Side-chain swaps in a nanobody against a MarR family regulator

The target was a MarR family transcriptional regulator from Actinomycetes: MNGDAPTSLAVRLRQAEAAIRGRLLPVLVEHGLSMEHWRIVAVVDDHPGIGMSSVAAAAVVPAATLTRHMDKLVELGLVVRHVDPADRRRVVVALSPRGRDLAALLRAEERLAAHPAALEVTGADTHLQVTG

The starting nanobody, numbered sequentially along its chain, was: QVQLQESGGGLVQAGGSLRLSCAASGSTANIKVMGWYRQAPGKLRELVAAISIDGITYYADSVKGRFTISRDNAKNTVYLQMNSLKAEDTAVYYCNAYSRPGRIRSFYWGQGTQVTVSS

Folding the sequences together gives this model.
């Protein structure tokens, strides 16, 4: 889709999501992670010290699975969690140094996937001539 | 730097099986993940299955339990065993290799092989 006729936002969002999944999943597989793990890592990167109760909604992951995902991220050494010193009922999370390094890598890939040239490359080179 | 050669596509009846192969050649030492994407007409390309050099696998929900990815590291070849094929599996299947020499990241693609599942 190109030219002066705009593509609907709904279509562009689906295309962007597909491009992001196509580019990020191999990197995530290398590290044993899922797209849900990446969304959690990204939210924690943006909000160090965020409470566990807030993460599921912010990362758009099912609340029922959040603890299992977070347990794996802690096991892999990407996230650190601890009791909030100001409220002992509250568990908070932040990225470890390894977690911050991984987040930086995945954000760079995500930016490339969302960039118009990256979208065109995925279609053109792999379809081998979708756009050029 | 990396070249990918797919084989094994074709026409098969629903419920049947196919095995795709993808051989990597060239500068293969830094390949971290290989896998299979597919694209049907009018649909977006999707990752179907992937396997890391350490044996970590991924499967799309639509193929779990029916498809198996495997790897022969000595031959730099990945295989996709596709069982219980459905009409919805009809697509061009593309081999992909993710390579990370140092901090440079590269994705390599095969030319694609057609899989057609008839009812």

All structures and binding effects described here were computed rather than measured.

The first design combined R100E and R105K in the nanobody's CDR3, and predicted affinity fell far below that of the starting template. R100 had formed a salt bridge with target E30, while R105 had paired with target E109 and rested against target L105. The variant could not be placed reliably. A glutamate facing E30 would plausibly be repelled, although the two swaps were not separated.

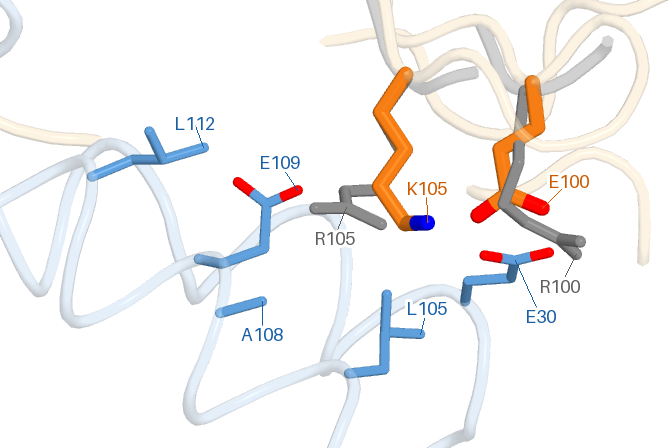
R100E and R105K are overlaid on the template's pose near target E30, L105 and E109, with old side chains gray, new ones orange and target residues blue. Only one of the repeated predictions is pictured each time, with dashes for its possible hydrogen bonds; the text goes by what most predictions agree on, which may be fewer bonds.

The design with V33S and Y58V was predicted to bind far less strongly than the template. In CDR1, V33 had lain against target P26, V29 and E30; in CDR2, Y58 had covered target L25 and V29 and hydrogen-bonded to R21. No dependable binding mode emerged, perhaps because both smaller side chains withdrew cover from the same nonpolar patch.

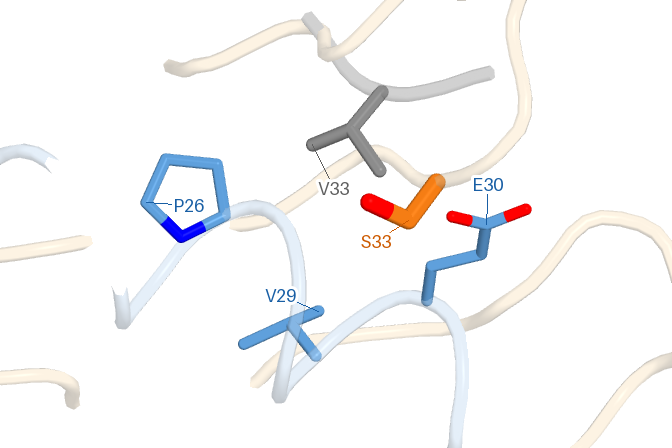
V33S is shown beside target P26, V29 and E30.

As far as predicted binding went, pairing Y58F with F107I was detrimental. Phenylalanine kept the ring of Y58 but lacked the hydroxyl that had reached target R21, and isoleucine replaced a CDR3 ring that had rested on target P26. Either loss could have mattered, and the new contacts remained uncertain.

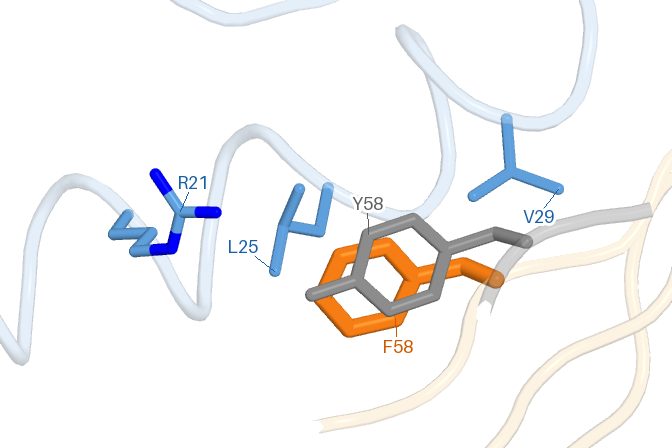
Y58F is shown with target R21, L25 and V29.

For S52D with Y58T, the computed binding outlook was strongly negative. S52, in CDR2, had only grazed target V29, and the variant found no convincing placement. Threonine probably could not span target R21, L25 and V29 as tyrosine had, while aspartate may have brought an unwelcome charge near target E30.

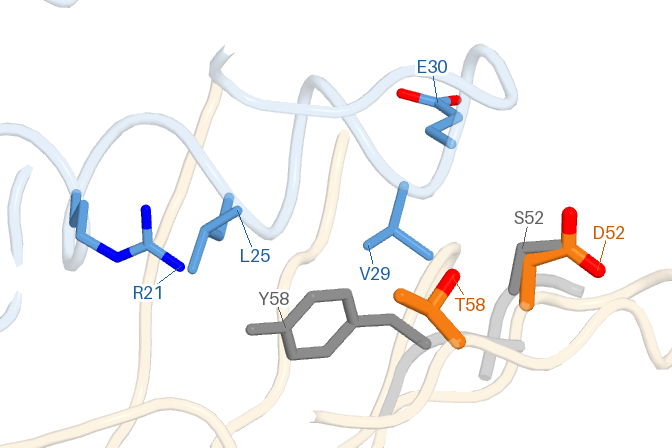
S52D and Y58T appear with target R21, L25, V29 and E30.

With D54E in CDR2 and R105P in CDR3, predicted affinity went up. Neither residue at position 54 made a lasting target contact. P105 stayed against target L105 and E109 but gave up the arginine's salt bridge, so the contacts did not explain the gain. Proline may have stiffened the loop in a useful shape, though its effect was not isolated. This design became the template.

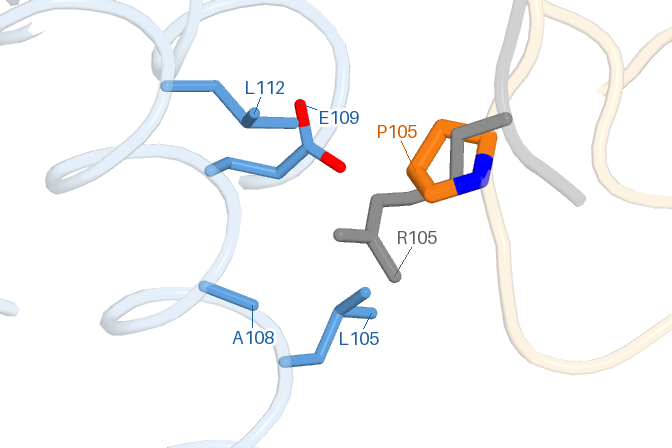
R105P is shown beside target L105, A108, E109 and L112.

The next design, carrying S52D and R103M, was expected to bind far more weakly than the new template. S52 had brushed target V29 and E30, and R103 in CDR3 had lightly met target D101 and L105. No trustworthy complex was obtained. Adding negative charge near E30 and removing positive charge near D101 could both have suited this acidic surface poorly.

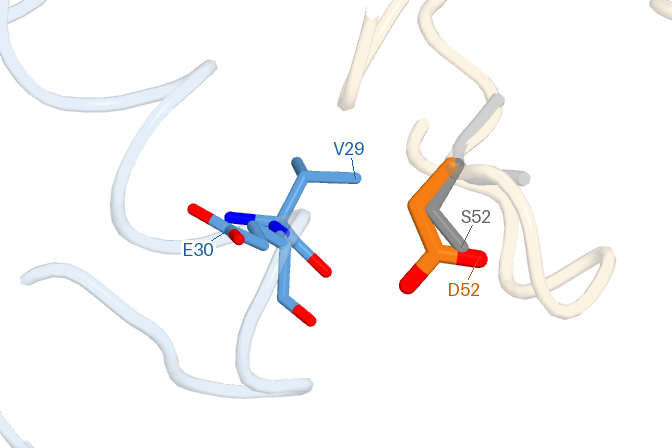
S52D is overlaid on the template's pose beside target V29 and E30.

For modelled binding, Y58L with Y98F was highly detrimental. Y98, in CDR3, had lain across target P26, V27 and E30 and hydrogen-bonded to E30, while Y58 had bonded to target R21. The variant's position was unresolved, but neither replacement could supply those bonds, which may have helped orient the nanobody.

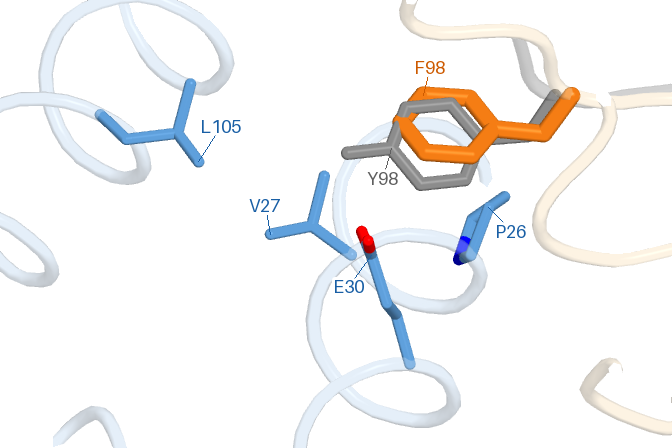
Y98F is shown with target P26, V27, E30 and L105.

The outlook for I56T with F107W was for weaker predicted binding. In CDR2, I56 had sat against target G32, whereas threonine only skimmed V29 and G32. Tryptophan kept the contacts of F107 with target R23 and P26 and added V27, but the nanobody shifted. The larger ring may have gained its contact at the expense of the overall fit.

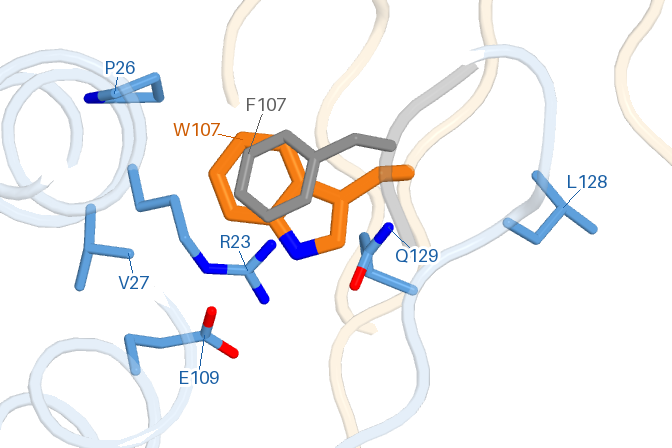
F107W is shown near target R23, P26, V27 and E109.

Combining S52D with R103K sent predicted affinity sharply down. The template's light contacts, S52 with target V29 and E30 and R103 with target D101 and L105, gave way to an uncertain arrangement. Lysine preserved the positive charge, so suspicion fell on the aspartate, now common to three poor designs, although it was never tested alone.

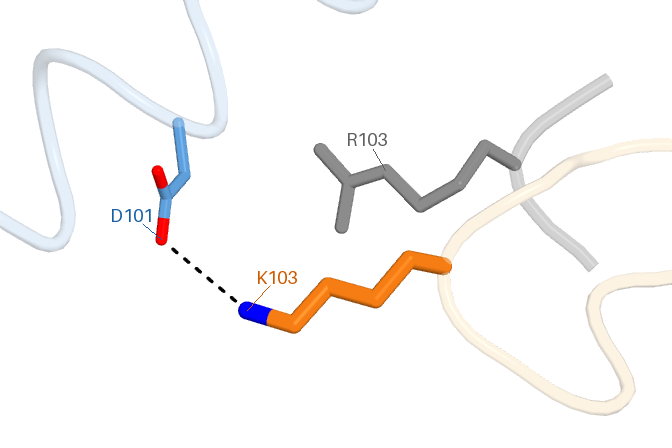
R103K is shown beside target D101.

The design bearing I56Y and R100T was predicted to bind about as strongly as the template, which was retained. Tyrosine extended the isoleucine's contact with target G32 to H31, while threonine lost the salt bridge to target E30. The nanobody moved, bringing S52 against target V29 and breaking the hydrogen bond from Y98 to E30. Gains apparently offset losses, so R100 was replaceable in this setting.

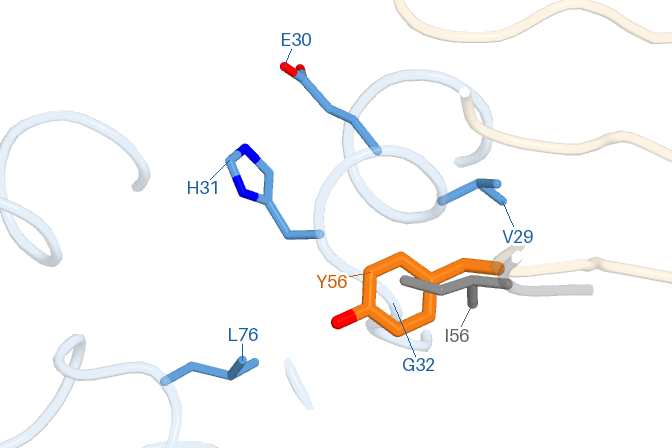
I56Y appears with target V29, E30, H31 and G32.

In terms of computed binding, Y98F with F107W was very harmful. F98 still met target P26 and V27 but lost both contact and hydrogen bond with E30. W107 touched target R23 and P26 as phenylalanine had, though the nanobody was displaced. The missing hydroxyl may have contributed, but the preceding design had tolerated losing that bond, so the bulkier ring was also suspect.

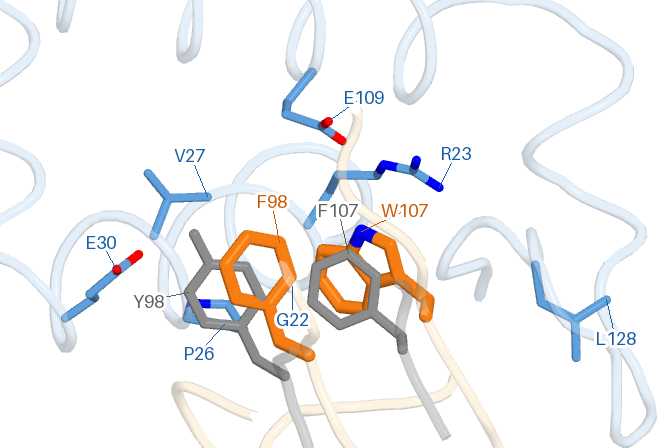
Y98F and F107W are shown with target R23, P26, V27 and E30.

When S52N was paired with P101R in CDR3, predicted affinity rose. Where serine had made only glancing contact, asparagine hydrogen-bonded to the backbone of target V29 and E30 and settled against V29. Its neutral amide can donate hydrogen bonds, which a charged aspartate cannot. Position 101 had no persistent target contact before or after, making N52 the more visible explanation without excluding a role for R101. Both swaps entered the template.

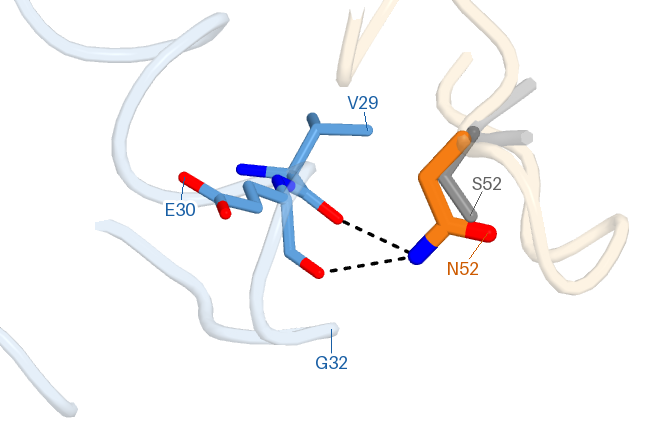
S52N is shown beside target V29, E30 and G32.

The design with S106T and F107H, both in CDR3, was modelled as binding far less strongly than this template. Threonine lost the serine's faint contact with target T126, and histidine kept target P26 but lost E109. As the nanobody shifted, V33 left target P26, framework Y37 no longer rested on target G22, and Y58 lost its bond to target R21. A smaller, more polar ring at 107 may have unsettled the wider interface.

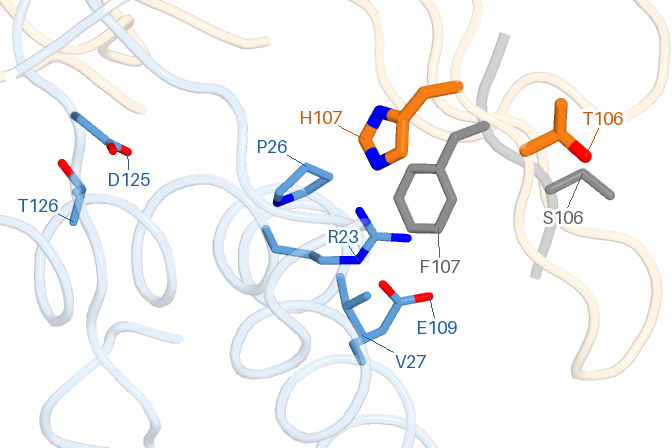
S106T and F107H appear with target P26, E109 and T126.

As for predicted binding, K32A with I56L was severely detrimental. K32, in CDR1, had leaned on target E30, while I56 had only grazed target V29 and G32. The variant could not be positioned with confidence. Alanine removed both reach and positive charge beside E30, a plausible cause, although leucine's different branching could also have mattered.

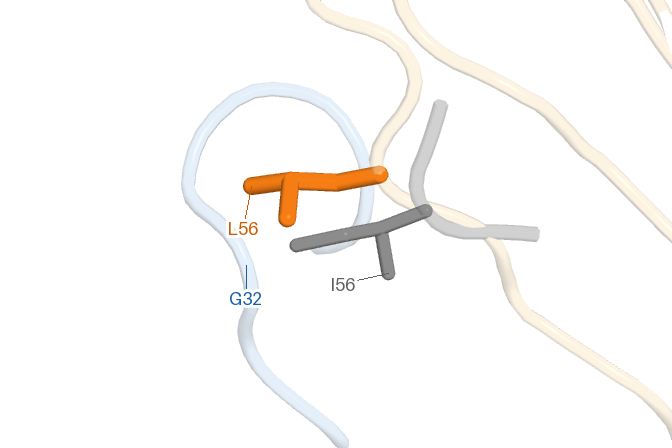
I56L is shown beside target G32.

For N52K with R100Y, the predicted outlook was strongly unfavorable. Lysine traded the asparagine's backbone bonds for a salt bridge to target E30, while tyrosine replaced the arginine's bridge with a hydrogen bond and contacts at target E30 and H31. In the altered pose, V33 left target V29, Y37 moved from target G22 to R23, and framework R45 approached the like charge of R23. The new bonds apparently did not repay this disruption.

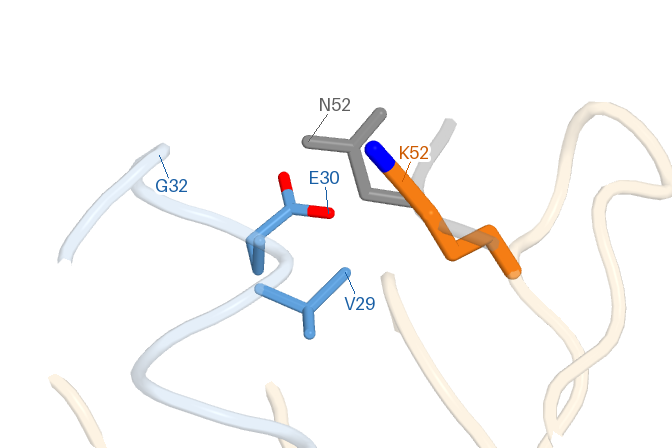
N52K is shown with target V29, E30 and G32.

With E54D and I56T, predicted affinity went down. Position 54 still lacked a stable target contact, and threonine kept a faint touch on target V29 but none on G32. Nearby, N52 lost both its packing and its backbone bond with V29, suggesting that these peripheral CDR2 residues helped hold it in place.

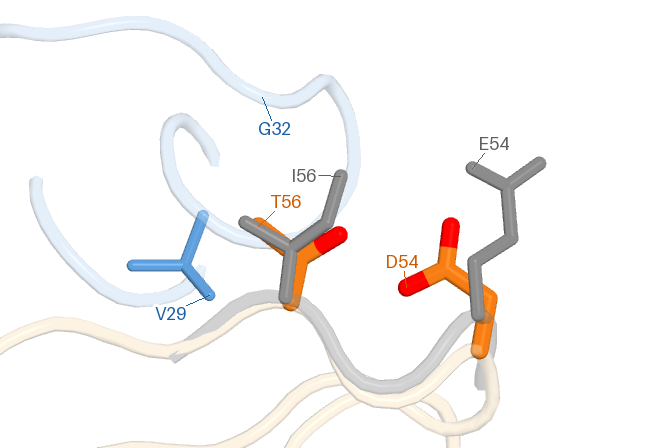
E54D and I56T are shown near target V29 and G32.

The best design overall carried S52N, D54E, P101R and R105P, and was predicted to bind far better than the starting nanobody, with a confidently modelled interface. Its sequence was: QVQLQESGGGLVQAGGSLRLSCAASGSTANIKVMGWYRQAPGKLRELVAAINIEGITYYADSVKGRFTISRDNAKNTVYLQMNSLKAEDTAVYYCNAYSRRGRIPSFYWGQGTQVTVSS

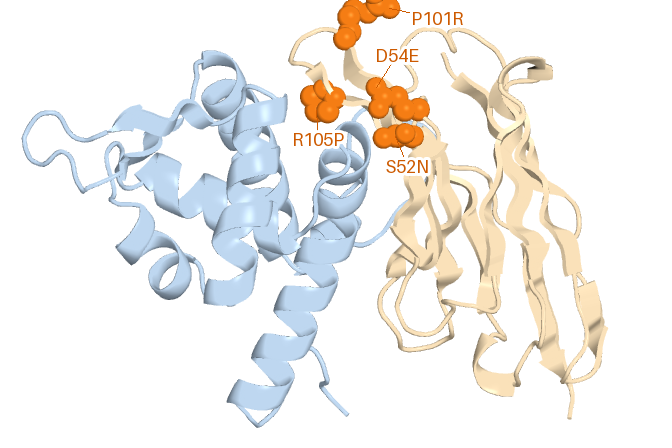
The final complex is shown with the target pale blue, the nanobody pale orange and the side chains that differ from the start as orange spheres.

Taken together, the predictions favored a binder that covered the target's helical stretch from R21 to E30 with nonpolar surface edged by hydrogen bonds. Nanobody V33, L47, Y58, Y98 and F107 covered target L25, P26, V27 and V29, while Y37 bonded to the backbone of target G22 and Y58 to target R21. Tyrosine was favored at 58 and 98, phenylalanine at 107, and a neutral amide at 52 that could reach the target backbone. Basic K32 and R100 faced target E30, and R103 paired with target D101. At the margins, nanobody P105 rested on target L105, and framework W109 on target V121 and L128.

The predictions disfavored designs with a charge of either sign at 52, an acid at 100, smaller side chains at 32, 33 or 58, threonine at 56, or a larger, more polar or nonaromatic residue at 107. Because every design changed two positions, these preferences remained inferences. Extra contacts or salt bridges did not by themselves improve predicted binding, and both gains came from designs that preserved the existing pose.